Designing a minibinder against an Oceanospirillales cobalamin biosynthesis protein

Target sequence: MSDNGCTNNRFAGSVKAAYVVGIGSERGTPLEVIGQGVMQYLDQLDIDIQDVLVASLEIKQYDPAYGRFAQVHDVPFVTCDAVTLSAVSGCSDPSIPWFDPKSISERSALFFSGAQQLLAPSFSFRLCLGERGVVVSVCKVLRAQVQDRERSEPYLDF

Starting binder: DFLRDLRRFLREFRRQFGVRDLRNLEEFFEARYRRIRRRRGEISLSHLLYEFFRNMSRRDYEEFLRRFGLPPSEAFFQFYDRI

The predicted pose of the binder on its target:
Amino acid sequence: MSDNGCTNNRFAGSVKAAYVVGIGSERGTPLEVIGQGVMQYLDQLDIDIQDVLVASLEIKQYDPAYGRFAQVHDVPFVTCDAVTLSAVSGCSDPSIPWFDPKSISERSALFFSGAQQLLAPSFSFRLCLGERGVVVSVCKVLRAQVQDRERSEPYLDF
Amino acid sequence: DFLRDLRRFLREFRRQFGVRDLRNLEEFFEARYRRIRRRRGEISLSHLLYEFFRNMSRRDYEEFLRRFGLPPSEAFFQFYDRI
């Protein structure tokens, strides 16, 4: 019998990038802030943007700042619906609502990476006090072990 | 299916905010979906929600909450500021 609302949803497809960067932001946060926040944190973690898949909440796909960021860096951008994100576990504080930028950032990174925990604590960034900000989270993509998978057909595709 | 997605979203919204009855809100978004579909073609729930909340001033949001019997709590204004 399937679990009643306690299931950890994970992205079932194949993610080719080495890392998933989850992004959450206050509404209307500009591209400059999102970009500086992501690039600053990747630099701190010594991660090349070219190894990254960017992720967020499905509603954010219609915010041009997110799409433009991914386009500028020529990296994939994926999104997940609110109900699926609200069920994702492994975030630093599960009591924070799913619509909060910290939750969106952490849960989208966890969902698309398959990781059970963040690579490092999420990073908050804004240009000035009182300005809108971004939260950036990074997970390393969980890879299936090749030896086990050669005997069992791979079930992840994307 | 827009209506299935709407019901899933509103169930999660009810759980998050502890609101007992969202039937009027469901009917509101269903009617809005049908109107948009007639004029512009198919639209996803997430696209409709983005446009609806993005175009709403804080004053408009206060009226939205009152219209649907939702309390003007800190949690609801945090939702507005973050979605």

Every structure, gain, loss and tie described here is a computational estimate, not a measurement.

1. The mutant carrying Q16A, H47S, R54H and Y80R is predicted to underperform the starting design by a wide margin. In the starting binder, Q16 lies against target P97, W98 and F99, H47 rests on target Y62, and R54 and Y80 meet target R27. The mutant has no reliable pose, so its contacts are unknown. Shorter side chains at 16 and 47 plausibly give up useful surface, and R80 could repel target R27, but no single swap can be blamed. The starting design remains the incumbent.

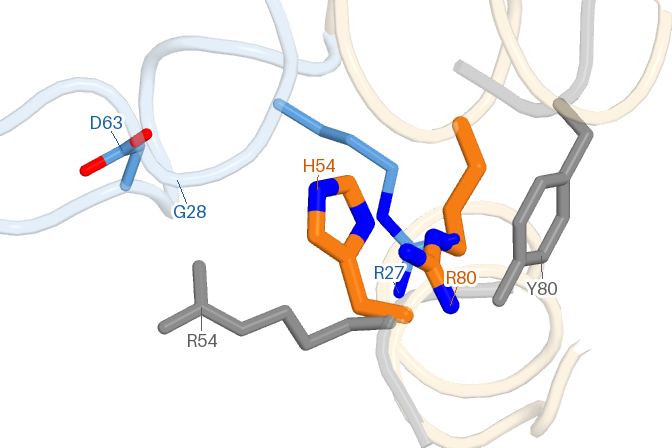
R54H and Y80R are laid onto the earlier design's pose near target R27, G28 and D63, with old side chains gray, new ones orange and target residues blue. Each close-up shows one of several predicted models, with close polar atoms joined by dashes; the text follows the consensus of the predictions, so the two can differ.

2. S46V appears to impair predicted binding severely. Binder S46, in helix 3, sits against target E58 and I59. Valine keeps those neighbours and reaches target Y62, but binder L49 comes away from target I59 and binder F9 from target A82. The likely reading is that space is tight here and a branched side chain shifts the binder. The swap is dropped.

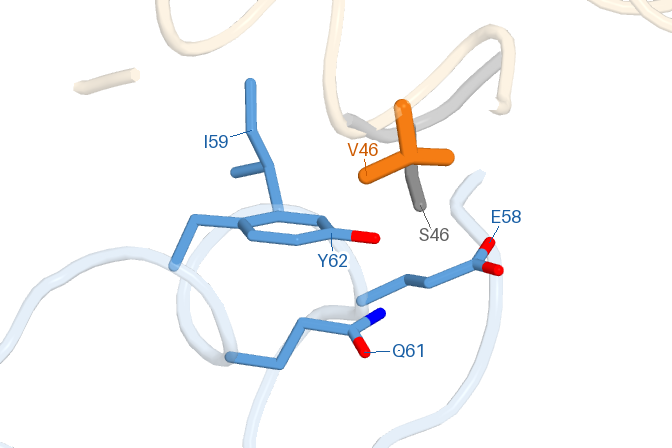
S46V is shown with target E58, I59, Q61 and Y62.

3. With F17M, Y50F, R54V and I83V, modelled engagement of the target wanes. Binder M17 still touches target F99, and V54 keeps the backbone hydrogen bond to target R27. F50 retains the packing against target I59, Y62 and D63 but, lacking a hydroxyl, loses the hydrogen bond to the Y62 backbone. V83, at the binder's C-terminus, trades target W98 for F99. Elsewhere, the salt bridge from binder R8 to target D81 disappears, as do the contacts of binder F9 with target A82 and binder L49 with target I59. The cost cannot be divided among the swaps, and none is kept.

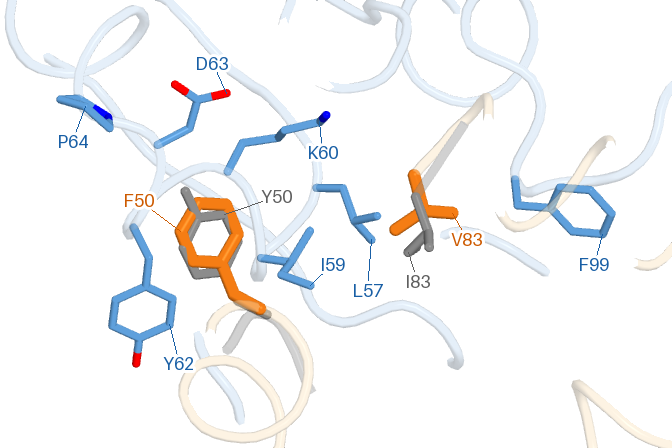
I83V and Y50F are shown with target L57, I59, K60, Y62, D63, P64 and F99.

4. The D81E mutant falls far short of the incumbent in the prediction. Binder D81, in helix 5, forms a main-chain to main-chain hydrogen bond with target R27, and with glutamate there the complex cannot be placed with confidence. The swap preserves both charge and backbone, so that contact does not explain the result. D81 stays.

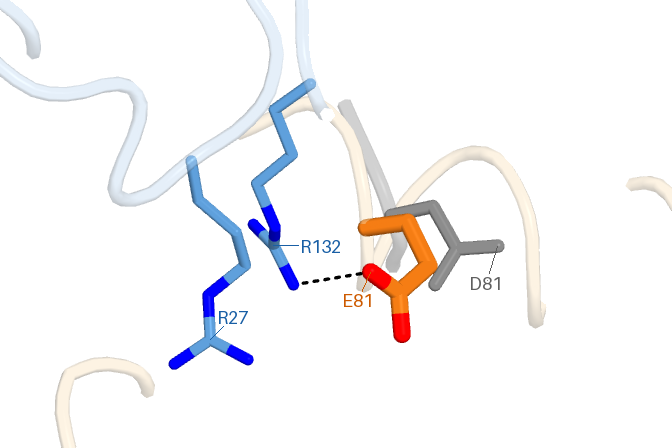
D81E is shown with target R27 and R132.

5. H47R appears to weaken predicted binding. Arginine lies against target Y62 as histidine does, while nearby binder S46 loses touch with target I59. The longer side chain may disturb how this end of helix 3 sits, without adding a new partner in return. H47 stays.

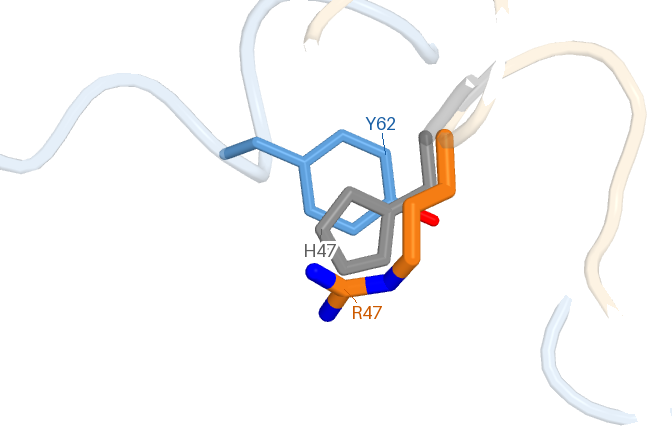
H47R is shown with target Y62.

6. Under M56Y, computed engagement drops sharply. Binder M56 sits in a loop after helix 3 and only grazes target R27, yet the mutant yields no trustworthy pose. So marginal a contact does not account for the loss. The ring may fit poorly within the binder itself, though that is conjecture. The swap is discarded.

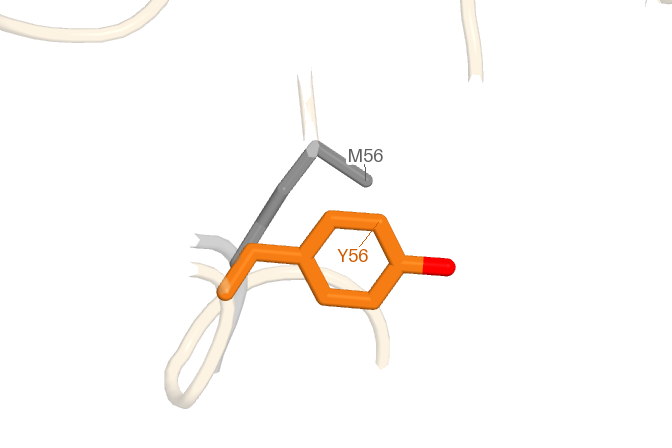
M56Y is shown with no target residue close enough to be drawn.

7. R15V is predicted to stand well below the incumbent. Binder R15, in helix 1, just brushes target S86, and valine makes no persistent contact. The wider changes fall along the same helix: E12 stops packing against target S86 and W98, and F9 leaves target A82. Valine is a poor helix former, so it may unsettle the segment that presents those residues. R15 is retained.

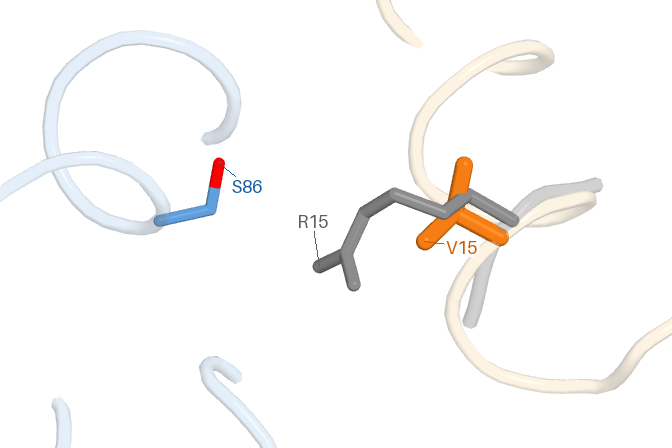
R15V is shown with target S86.

8. F79L appears to do major harm to predicted binding. Binder F79, in helix 5, lies against target W98 and F99, whereas leucine reaches only F99. Binder F9, Q16 and S46 also lose target A82, F99 and I59 respectively, and a new backbone hydrogen bond from binder M56 to target R27 does not compensate. A broad, flat ring seems better suited than leucine to spanning these target aromatics. F79 stays.

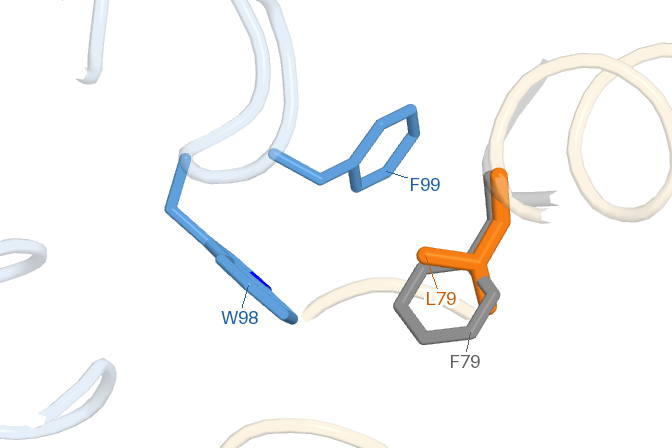
F79L is shown with target W98 and F99.

9. Modelled engagement falls steeply with R8K, H47K, L49F and F53N, and no dependable pose emerges. In the incumbent, R8 pairs with target D81 and touches V83, H47 meets target Y62, L49 meets target I59, and the F53 backbone bonds to target R27. Lysine may not reproduce arginine's salt bridge geometry, F49 may crowd its site, and N53 removes a large hydrophobic group from helix 3. These possibilities cannot be separated, and the set is dropped.

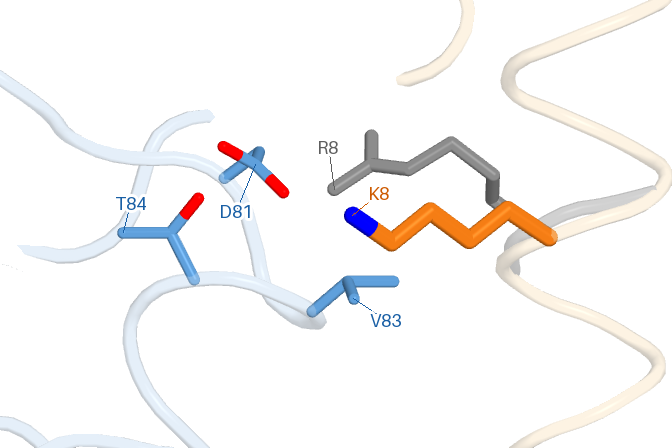
R8K is laid onto the earlier design's pose beside target D81, V83 and T84.

10. The set F17V, S46L, Y80Q and R82W is computed to trail the incumbent badly, again without a credible pose. It alters the binder residues facing target F99 (17), E58 and I59 (46), R27 (80) and the stretch from F99 to P101 (82). Leucine at 46 is a reasonable suspect, given the cost of valine there, but nothing isolates it. The incumbent is unchanged.

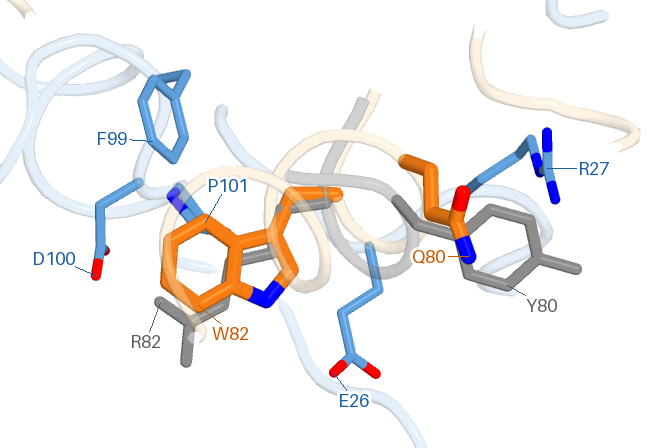
R82W and Y80Q are shown with target E26, R27, F99, D100 and P101.

11. R82Y appears to improve predicted binding greatly. Binder R82, in helix 5, lies along target F99, D100 and P101, forms a salt bridge with D100, and bonds through its backbone to target K60. Tyrosine gives up the salt bridge, keeps the rest and adds packing against target E26. Binder E12 gains a hydrogen bond to target W98, while binder I83 picks up target F99 and loses its backbone bond to target K60. A rigid ring against phenylalanine and proline is probably worth more than a charge pair that competes with water. This mutant becomes the incumbent.

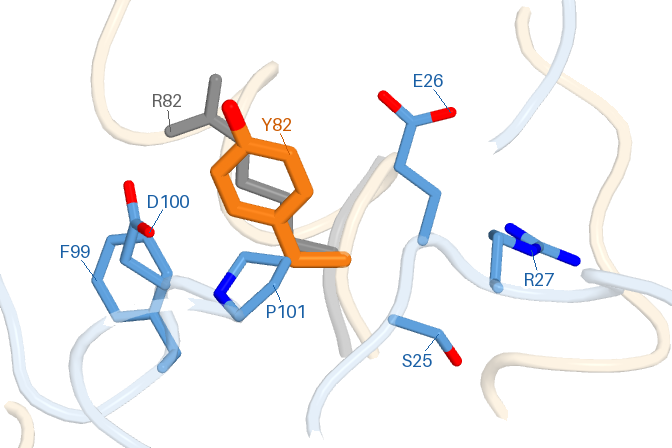
R82Y is shown with target S25, E26, R27, F99, D100 and P101.

12. With F28Y, S46A, H47K and Y80H, modelled engagement strengthens further. Binder A46 keeps target E58 and I59, and K47 keeps target Y62. H80 preserves the packing and hydrogen bonds that Y80 makes with target R27 in the incumbent. Binder position 28 has no lasting target contact either way, and binder F53 loses its backbone bond to target R27. The contacts therefore do not explain the gain. Alanine is small and favors helices, which may suit position 46, but the credit belongs to the set. All four swaps join R82Y in the new incumbent.

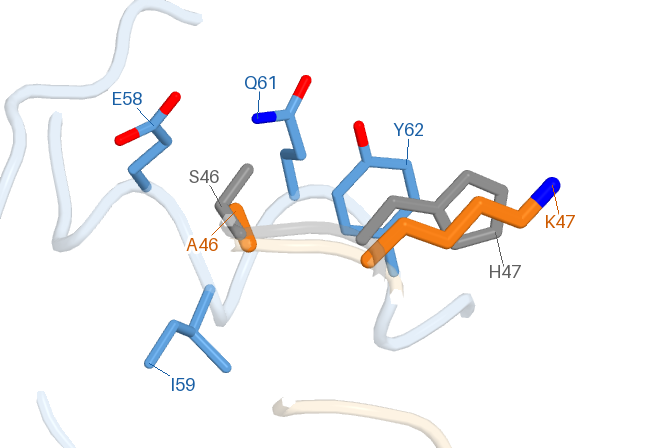
S46A and H47K are shown with target E58, I59, Q61 and Y62.

13. The R8M, E12R, A75E and F79Y mutant is predicted to underperform the incumbent heavily, and its pose is unresolved. Methionine cannot form binder R8's salt bridge with target D81. E12R reverses the charge of a residue that hydrogen-bonds to target S86 and W98, F79Y adds a hydroxyl beside target W98 and F99, and A75E enlarges a residue that scarcely reaches F99. Which of these matters is unknown, and none is adopted.

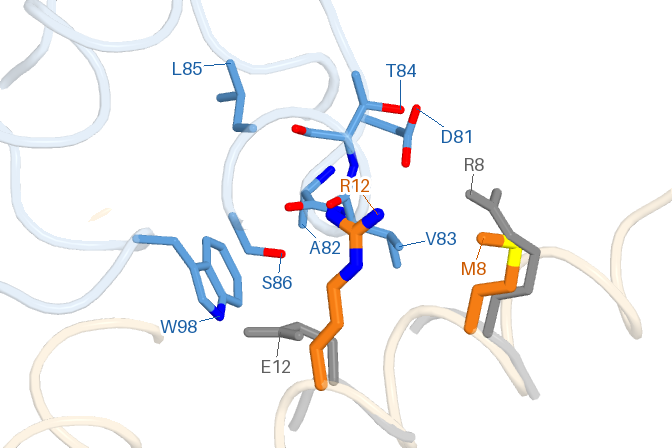
E12R and R8M are laid onto the earlier design's pose near target D81, A82, V83, S86 and W98.

14. R8E, F9Y, Y50A and Y82F together appear to impair predicted binding drastically, leaving no convincing pose. E8 would put a negative charge opposite target D81, and Y9 adds a polar group where binder F9 meets target A82 and W98. A50 removes the ring that covers target I59, Y62 and D63. With so much else altered, the mutant cannot show whether binder Y82 needs its hydroxyl. The incumbent holds.

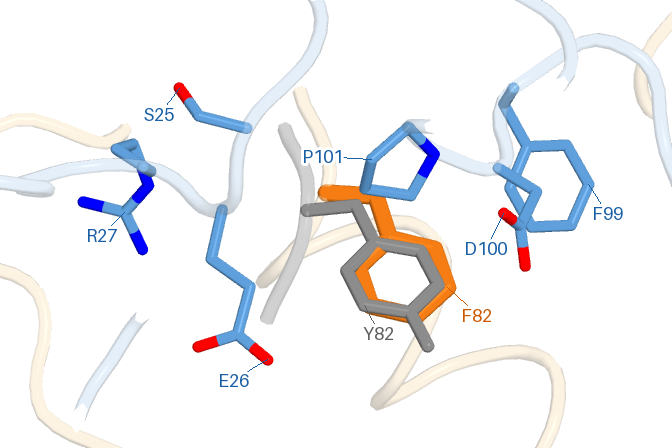
Y82F is shown with target S25, E26, R27, F99, D100 and P101.

15. With E12L, computed engagement persists about unchanged. Binder E12 packs against target S86 and W98 and hydrogen-bonds to both. Leucine loses the bonds, keeps the packing and extends it to target A82 and V83. The added nonpolar contact seems to offset the polar loss, as might be expected at a site of mixed character. The incumbent keeps E12.

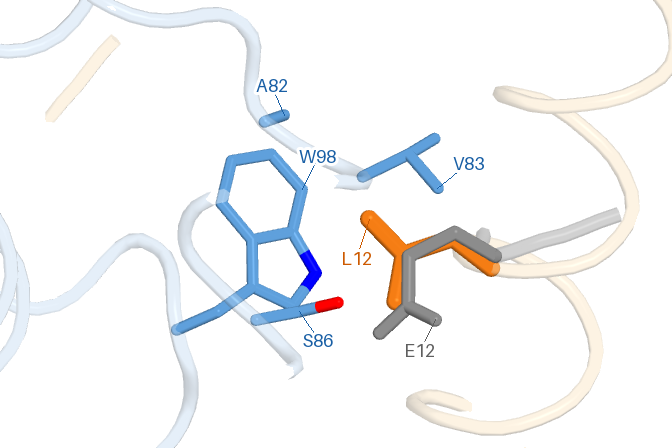
E12L is shown with target A82, V83, S86 and W98.

16. The set K47R, Y61F, E63R and A75E roughly matches the incumbent in the prediction. Binder R47 stays on target Y62, E75 now packs against target F99, and binder R54 gains a backbone bond to target R27. Binder positions 61 and 63, in helix 4, have no sustained target contact before or after. Arginine at 47 is costly alone in mutant 5, so its effect may depend on context or be masked here. A75E is likewise tolerated in this company. Nothing is carried forward.

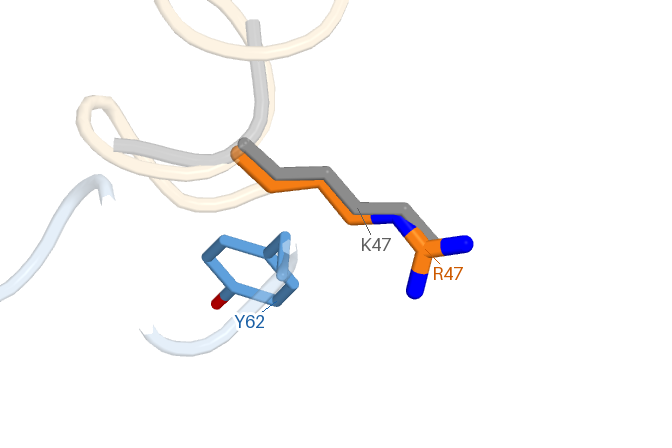
K47R is shown with target Y62.

17. Q16R appears to reduce predicted binding. Binder Q16, in helix 1, lies across target P97, W98 and F99, while arginine touches only P97. The longer, charged side chain probably turns toward solvent and leaves the aromatic rings less well covered. Q16 is kept.

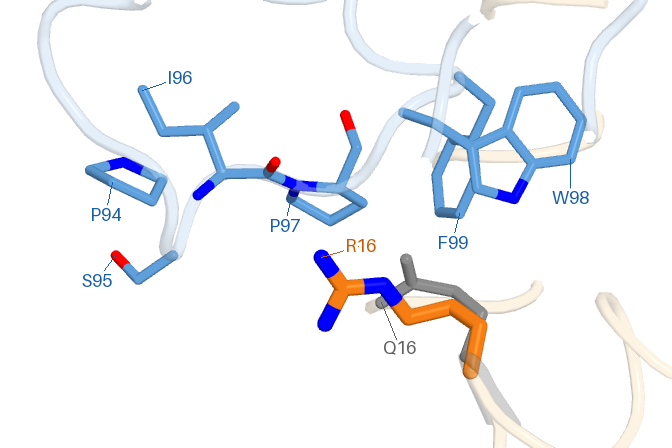
Q16R is shown with target P94, S95, I96, P97, W98 and F99.

The best design is mutant 12, which carries F28Y, S46A, H47K, Y80H and R82Y. It is predicted to bind far better than the start, with a confidently modelled interface.

Final binder: DFLRDLRRFLREFRRQFGVRDLRNLEEYFEARYRRIRRRRGEISLAKLLYEFFRNMSRRDYEEFLRRFGLPPSEAFFQFHDYI

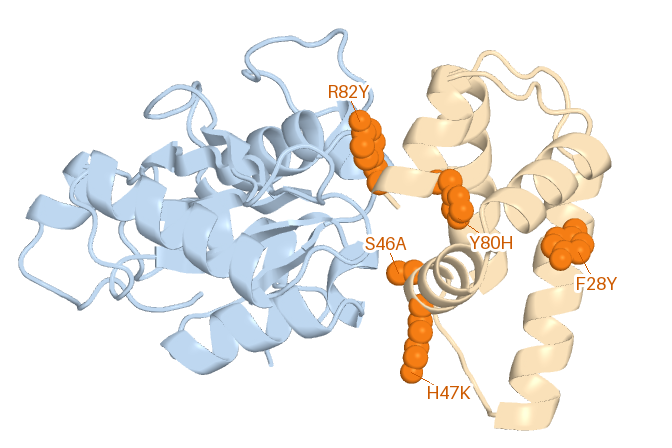
The final complex is shown with the target pale blue, the binder pale orange and the side chains that differ from the start as orange spheres.

The predictions favor close, uncharged cover for the target loop from P97 to P101, especially W98 and F99. Binder F9, Q16, F17, F79, Y82 and I83 supply it. Single swaps support tyrosine over arginine at 82, even at the price of a salt bridge, phenylalanine over leucine at 79, and glutamine over arginine at 16.

Against the target helix bearing E58, I59 and Y62, the favored binder has a small residue at 46, alanine in the best design, alongside K47, L49 and Y50, with S44 and Y50 providing hydrogen bonds. Target R27 is held by binder H80 and the backbone of binder D81. On helix 1, binder R8 pairs with target D81, and position 12 accepts either glutamate or leucine. The case for R8, F9, F17, L49 and Y50 rests on their contacts and on combined swaps, so it is less certain.

The predictions argue against extra bulk at binder position 46, valine at 15, tyrosine at 56 and glutamate at 81. The last three show that a side chain with little direct target contact, or a conservative swap, can still carry a large predicted cost.